# Swapping side chains on a nanobody against a Streptomyces DUF6083 protein

The target is a DUF6083 domain-containing protein from Streptomyces venezuelae.

Target sequence: MASVDGKDLWRTGQDESHPDTCPKCRLPWEPVPTDDHDWIMLEPDFSSPAHTVPPRQRWYLRQGWAVQDDSCPKPGQQCRIPHALACPDQELPDLWRWLTALRKDNLRKAQRLF

Starting nanobody, numbered sequentially rather than by an antibody scheme: QVQLVESGGGLVQPGRSLRLSCAASGYPLSTFLTAWYRQAPGKQRELVASILFSGSTDYADSVKGRFTISRDNGKNTVYLQMNSLKPEDTAVYYCNVNDDEYWGQGTQVTVSS

Co-folded model of the target and the binder:
Amino acid sequence: MASVDGKDLWRTGQDESHPDTCPKCRLPWEPVPTDDHDWIMLEPDFSSPAHTVPPRQRWYLRQGWAVQDDSCPKPGQQCRIPHALACPDQELPDLWRWLTALRKDNLRKAQRLF
Amino acid sequence: QVQLVESGGGLVQPGRSLRLSCAASGYPLSTFLTAWYRQAPGKQRELVASILFSGSTDYADSVKGRFTISRDNGKNTVYLQMNSLKPEDTAVYYCNVNDDEYWGQGTQVTVSS
Repeated sequence: MASVDGKDLWRTGQDESHPDTCPKCRLPWEPVPTDDHDWIMLEPDFSSPAHTVPPRQRWYLRQGWAVQDDSCPKPGQQCRIPHALACPDQELPDLWRWLTALRKDNLRKAQRLF
Repeated sequence: QVQLVESGGGLVQPGRSLRLSCAASGYPLSTFLTAWYRQAPGKQRELVASILFSGSTDYADSVKGRFTISRDNGKNTVYLQMNSLKPEDTAVYYCNVNDDEYWGQGTQVTVSS
């Protein structure tokens, strides 16, 4: 029974269904495929030292895929975050100062689209 | 760990200026939020100024119009230009990225007549 990447065949059905911009704030986001036939919309051009981001919000790019990794980050390791954390039109359960600054900046960018 | 080195502090008279530097090694500051904080003896550490990767800046009300934060990507360094210094500005100044829990030694600024 061969199990080498048999699940990769299921990913081919998840193409072309994501918009190029956030439907709430209308800013560009970065769609990246995940290993479970889905997509994550990442905040473009932003990264953080991984240990400053809660484990469930850490995203890493590996050979064109977005993956999560709950292990302790290596020194100097950086990660990406979901656009939803930085979207000025999303209610956040928790706020950090750097996230608040990013969301304010995105609010200014979104307002300039009008 | 990211290494941030603060420098440029000193003893100055009120009304004078100082320029603080925050030099980073290990990764580019151009992708992060970088902030200056200060802590006076017996007080809580407070945000002074921040600069986002986009170039957007914010300031504490107590320093608006007197302090300017800037970034030189070629030197991977963030600066705090402090003009019209007051005795209330006396503190150890720290730089930090994305609210990292680790803090360096900081640089002492003392404003005294």

Every structure and binding change here is a computer prediction, not an experimental observation.

## L to F at position 52

The binder's L52, in CDR2, rests against A101, L102 and D105 on a target helix. According to the prediction, swapping it for F makes the binder worse at holding the target, so the starting design remains the running best. The variant has no reliable pose to inspect, but a rigid ring may fit this spot less easily than a branched aliphatic chain.

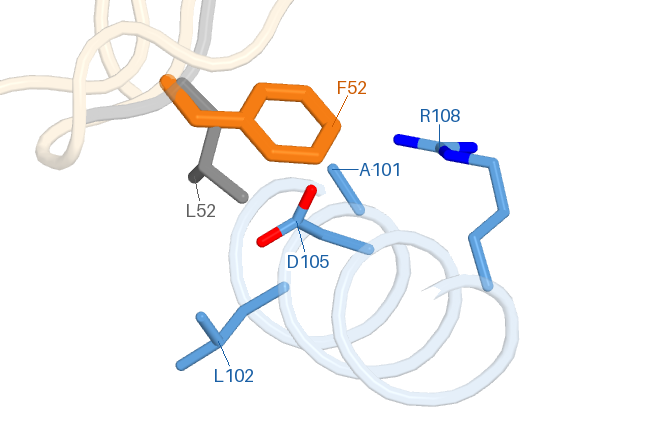
L to F at position 52 beside the target's A101, L102, D105 and R108, with the old side chain gray, the new one orange and target residues blue. Each close-up shows one of several predicted models, with close polar atoms joined by dashes; a bond that most other predictions lack is treated as absent in the text.

## T to N at position 31, D to E at position 99

The binder's T31, in CDR1, grazes the target's F46, S47 and Q78. Its D99, in CDR3, lies against the target's R97 and W98, with hydrogen bonds to their backbone and a salt bridge to R97.

This variant is a drop, predicted to bind worse. Its placement is uncertain. E keeps the charge but holds it farther out, which could disturb those bonds, though N31 may equally be responsible.

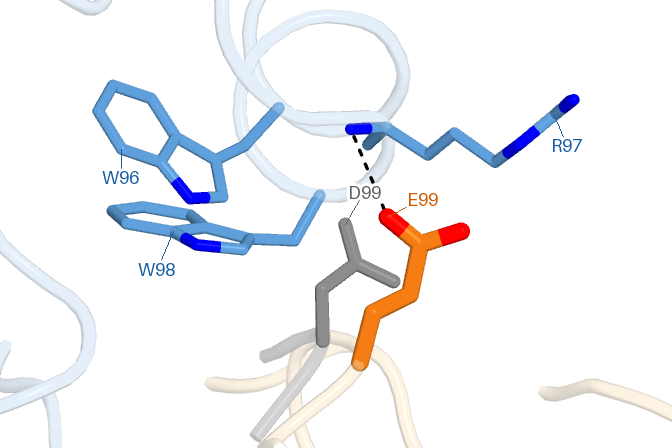
D to E at position 99, with the target's W96, R97 and W98.

## L to W at position 33

The binder's L33, in CDR1, touches the target's W98 and A101. Predicted binding with W in its place is greatly improved, and this becomes the running best.

W33 keeps those partners and also reaches the target's R97, which the binder's D99 stops packing against. The broad indole probably covers more of this helical surface than leucine can, and it is well suited to lying against an arginine side chain.

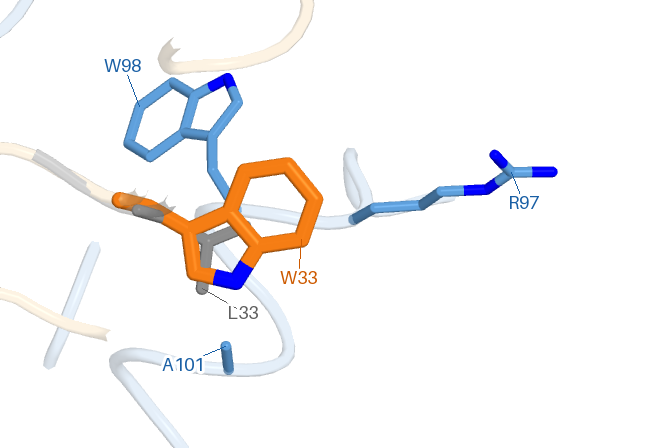
L to W at position 33, with the target's R97, W98 and A101.

## L to I at position 52, F to N at position 53

In the running best, the binder's L52 contacts the target's L102 and D105, while F53 lies on D45, F46 and L102. Here is the computed call for the pair: binding is up. Both swaps carry forward.

I52 adds the target's F46 and A101 to its partners. N53 stays against F46 and hydrogen bonds to the backbone of D45. Elsewhere, the binder's D100 gains the target's P49, its framework L47 leaves R97, and its D99 loosens from R97 and W98. Better nonpolar packing beside a new polar anchor could explain the gain, but neither swap can be credited alone.

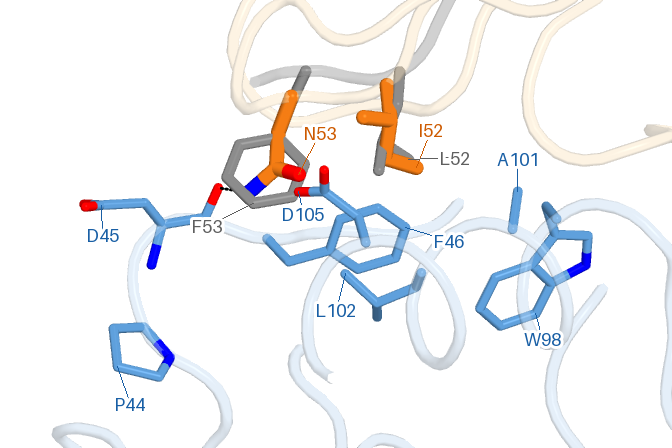
L to I at position 52 and F to N at position 53, with target residues including D45, F46, A101, L102 and D105.

## S to I at position 56

The binder's S56, in CDR2, hydrogen bonds to the target's D105. Set against the running best, the I variant is predicted to be a much weaker binder, and it is discarded. No dependable pose emerges. Isoleucine has no hydroxyl to offer, so the swap likely leaves a greasy group beside a carboxylate that has lost a partner.

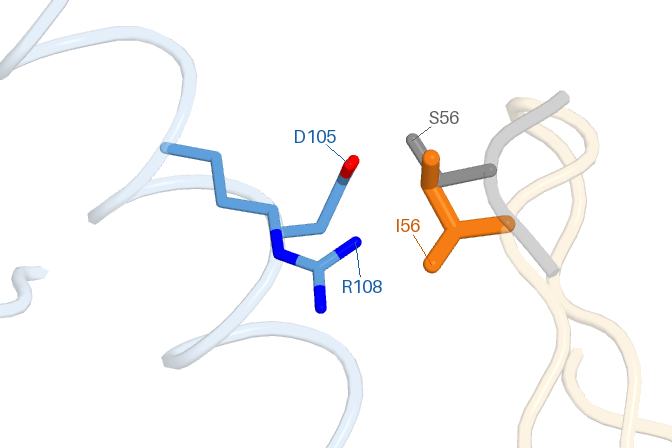
S to I at position 56, with the target's D105 and R108.

## N to W at position 53

The binder's N53 bonds to the backbone of the target's D45 and leans on F46. In the modelled complex, the W variant binds far less favorably than the running best, and its position is unresolved. Since F sat here in earlier designs, a ring as such is unlikely to be the problem. W may be too large, and it gives up the amide that reaches the target's backbone.

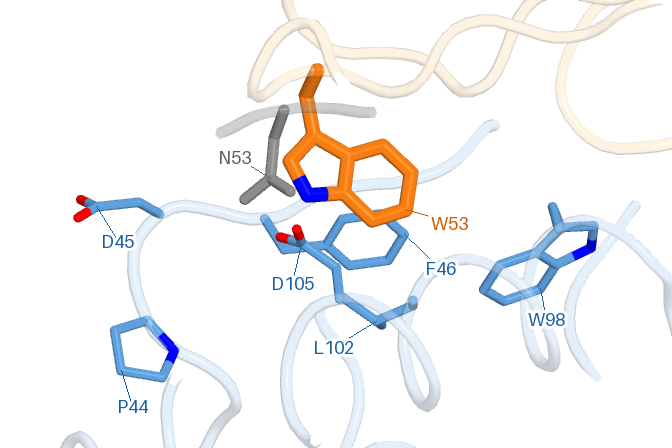
N to W at position 53, with target residues including P44, D45, F46 and L102.

## T to S at position 31, D to E at position 99

The binder's T31 now sits against the target's D45 and F46 and shares a backbone hydrogen bond with S47. Its D99 only brushes the target's R97 and W98.

According to the prediction, these swaps make the binder much worse at holding the target, with no trustworthy pose. Losing threonine's methyl group could loosen the packing. E99 has now appeared in two losing pairs, which is suggestive but does not isolate it.

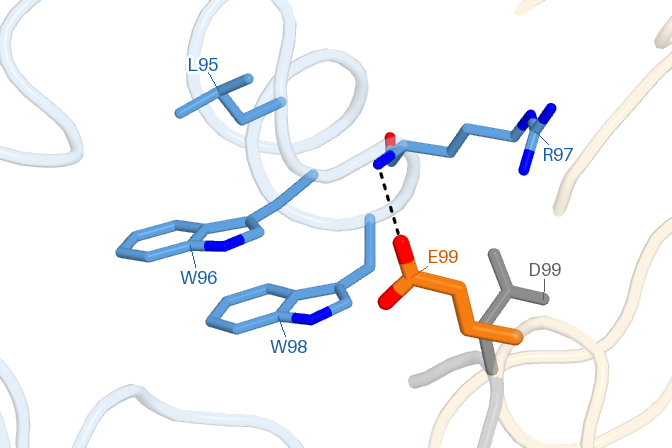
D to E at position 99, with the target's L95, W96, R97 and W98.

## W to F at position 33, N to S at position 53

The binder's W33 covers the target's R97, W98 and A101, and its N53 engages D45 and F46. This variant is a drop, with much worse computed binding.

F33 touches the same residues, and S53 keeps the bond to D45 but loses F46. The binder's D100 leaves the target's P49, while its Y27, T31 and D99 pick up contacts with the target's G76, S47 and R97 respectively. Both new side chains are smaller, so thinner packing may outweigh those additions, though the blame cannot be divided.

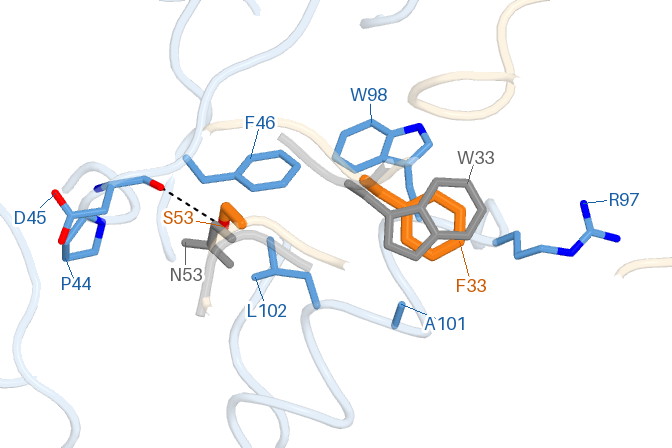
W to F at position 33 and N to S at position 53, with target residues including D45, F46, R97, W98 and A101.

## D to L at position 58

The binder's D58, in CDR2, forms a salt bridge with the target's K104. Predicted binding with L here is severely impaired, so D stays. The model cannot place the variant with confidence. Leucine is roughly the shape of aspartate but uncharged, which points to the lost charge pairing as the likely cost.

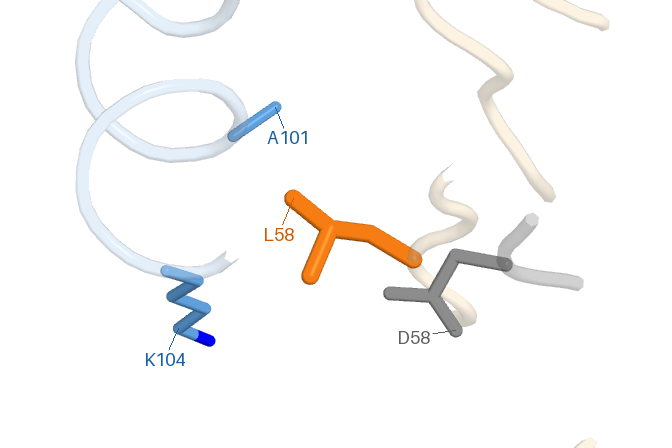
D to L at position 58, with the target's A101 and K104.

## S to W at position 54, D to E at position 100

The binder's S54, in CDR2, hydrogen bonds to the target's D105. Its D100, in CDR3, nestles against the target's P49, H51 and T52 and bonds to H51.

Here is the computed call for the pair: binding is sharply down, and the pose is in doubt. W54 replaces a small hydroxyl with a bulky ring, while E100 lengthens an acid that already reaches its partner. Either could spoil the fit.

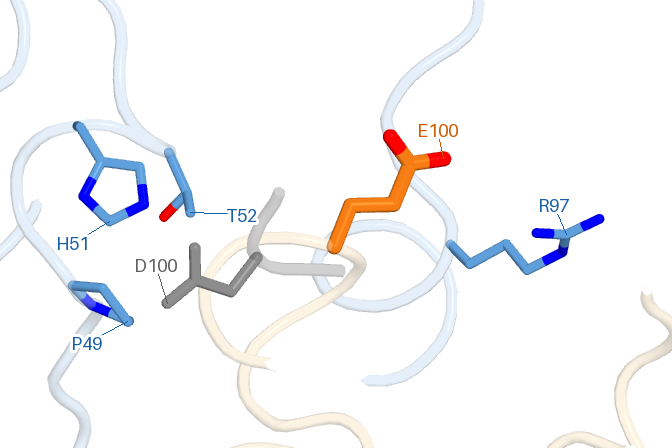
D to E at position 100, laid onto the earlier design's pose, with the target's P49, H51, T52 and R97.

## I to P at position 52

The binder's I52 contacts the target's F46, A101, L102 and D105. Set against the running best, the P variant is expected to be a far weaker binder.

P52 retains only a faint touch on D105. Proline probably cannot reach the nonpolar patch, and its constrained backbone may also distort CDR2.

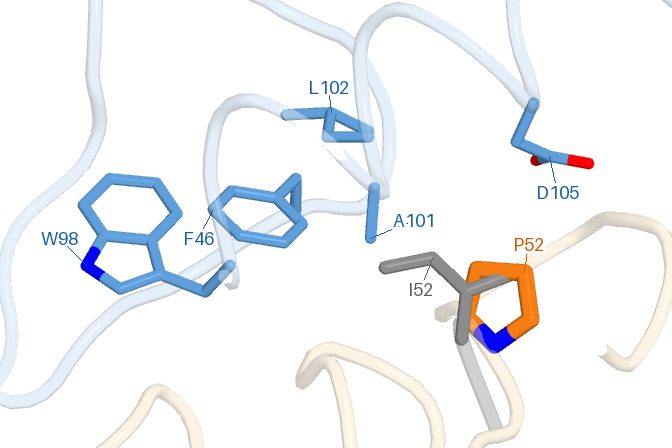
I to P at position 52, with the target's F46, W98, A101, L102 and D105.

## N to I at position 98

The binder's N98, in CDR3, hydrogen bonds to the target's S48 and the backbone of S47. It also packs against S48, P49 and W98, and its own backbone bonds to that tryptophan. In the modelled complex, the I variant binds much less favorably than the running best.

I98 instead touches the target's H51 and T52. CDR1 shifts too: the binder's T31 leaves the target's D45, and its F32 trades S47 and Q78 for F46 and W98. The amide seems to help set how the binder sits, a job that a hydrocarbon side chain cannot take over.

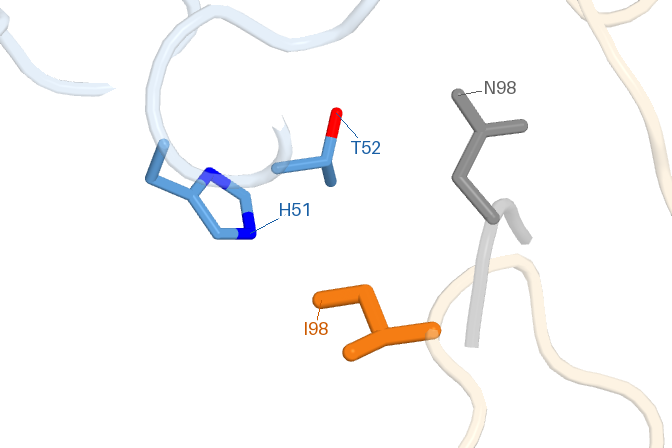
N to I at position 98, with the old binder laid onto the new pose and the target's H51 and T52 drawn.

## D to W at position 99

The binder's D99 makes only glancing contact with the target's R97 and W98. According to the prediction, W here makes the binder far worse at holding the target, and no convincing pose is found.

Such light contacts do not explain so large a loss. A short acid may matter for its attraction to R97, or for the shape of CDR3.

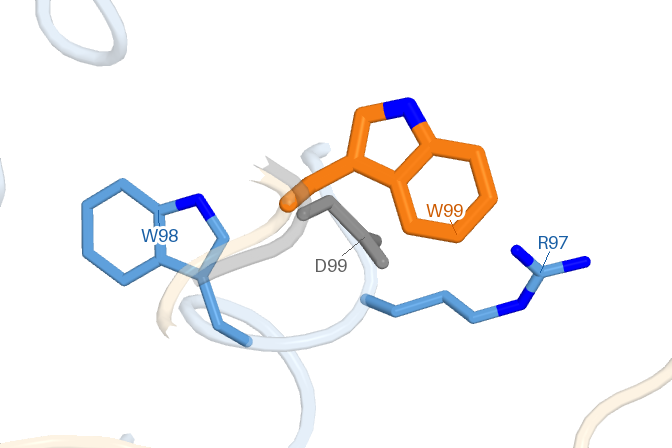
D to W at position 99, laid onto the earlier design's pose, with the target's R97 and W98.

## W to L at position 33

This swap restores the starting residue where the binder's W33 meets the target's R97, W98 and A101. The variant is a drop, predicted to bind much worse, and its pose is uncertain. The result mirrors the earlier gain and suggests that the indole's coverage still matters after the changes in CDR2.

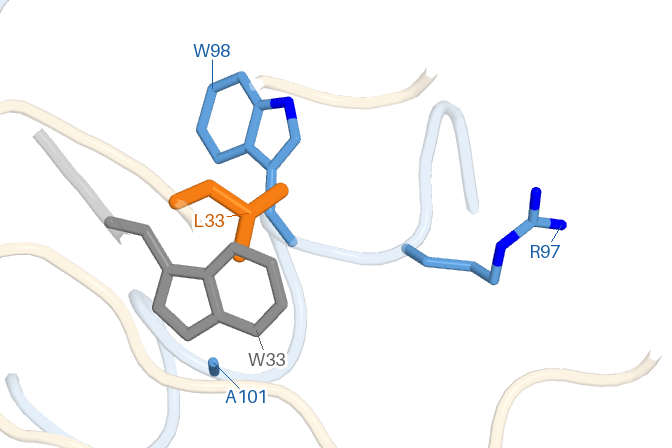
W to L at position 33, with the target's R97, W98 and A101.

## Y to M at position 27, I to M at position 52

The binder's Y27, in CDR1, rests on the target's Q78, and its I52 lies against F46, A101, L102 and D105. Predicted binding under the two swaps is impaired, so neither is kept.

M27 hardly reaches Q78, and M52 keeps the helix contacts but loses F46. Flexible methionines may pack less firmly than the residues they replace, although the pair does not reveal which matters more.

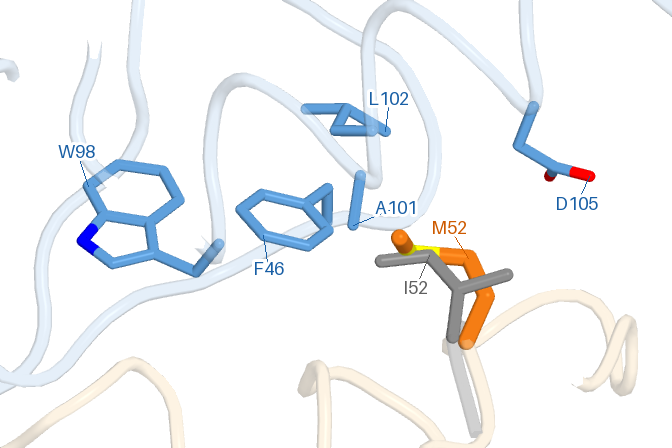
I to M at position 52, with the target's F46, W98, A101, L102 and D105.

## W to V at position 33

Here valine replaces the binder's W33 against the target's R97, W98 and A101. The computed call is that binding is steeply down, with no reliable placement. Valine is hydrophobic but even shorter than leucine, so this site appears to need breadth and reach as well as nonpolar character.

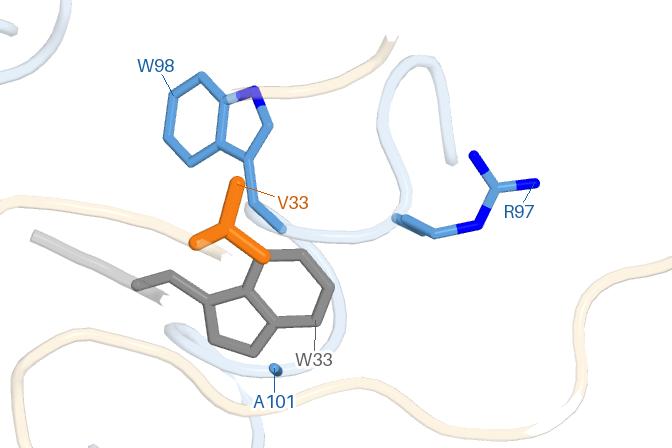
W to V at position 33, with the target's R97, W98 and A101.

## F to S at position 32

The binder's F32, in CDR1, packs against the target's loop residues S47, S48, P49 and Q78. Set against the running best, the S variant is predicted to be a stronger binder, and it takes over.

S32 itself only skims the target's F46 and S47. However, the binder's Y27 now hydrogen bonds to the target's S47 side chain and to the backbone of S47 and S48. Removing the ring plausibly lets Y27 settle against this loop. That seems to outweigh what is lost: the binder's I52 leaves the target's F46, and the binder's N98 and D100 give up bonds to the target's S47 backbone and H51 respectively.

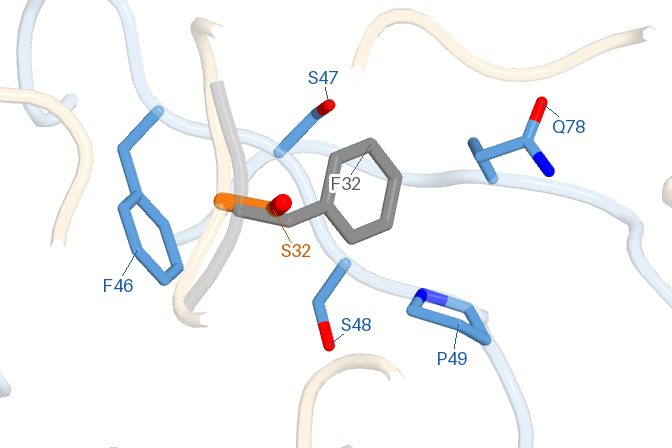
F to S at position 32, with the target's F46, S47, S48, P49 and Q78.

## N to S at position 53, D to F at position 99

The binder's N53 still engages the target's D45 backbone and F46, and its D99 now forms a salt bridge with R97. In the modelled complex, this variant binds far less favorably than the running best, and its pose is unclear. F99 cannot make the salt bridge and S53 offers less packing surface, so either or both may be at fault.

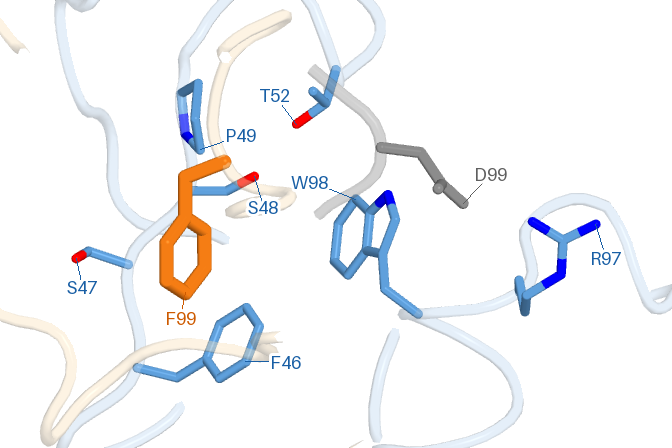
D to F at position 99, laid onto the earlier design's pose, with target residues including S48, P49, R97 and W98.

## What this target wants from a binder

The best design overall carries F to S at position 32, L to W at position 33, L to I at position 52 and F to N at position 53. It is predicted to bind far better than the start, with a confidently modelled interface.

Its sequence: QVQLVESGGGLVQPGRSLRLSCAASGYPLSTSWTAWYRQAPGKQRELVASIINSGSTDYADSVKGRFTISRDNGKNTVYLQMNSLKPEDTAVYYCNVNDDEYWGQGTQVTVSS

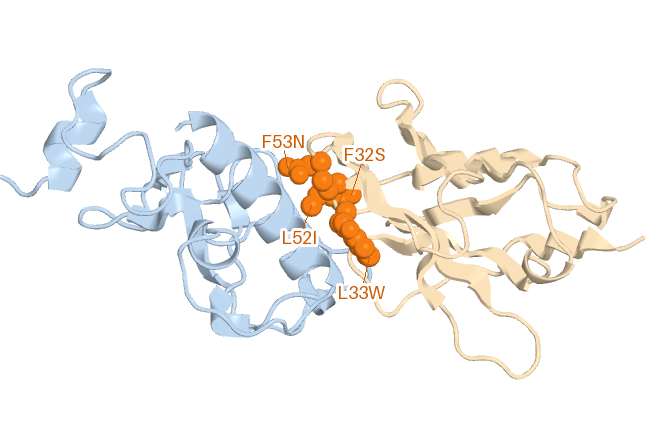
The whole final complex, with the target pale blue, the binder pale orange and side chains that differ from the start as orange spheres.

Along the target's helix from R97 to R108, the predictions favor packing flanked by polar partners. The binder's position 33 does best with W, and position 52 with a branched aliphatic residue. The hydroxyls of its S54 and S56 meet the target's D105, with S56 also reaching R108. Its D58 and D99 pair with the target's K104 and R97.

Along the target's loop from D45 to P49, they favor hydrogen bonding from the binder's Y27, T31, N53 and N98, with a small residue at position 32 that seems to leave room for it. The binder's D100 packs nearby on the target's P49 and T52. Support for Y27, T31, S54 and D100 is less direct, since they change only in paired swaps.

The predictions argue against shrinking the binder's W33, putting F or P at position 52, or placing large or greasy side chains at its polar positions 53, 56, 58, 98 and 99.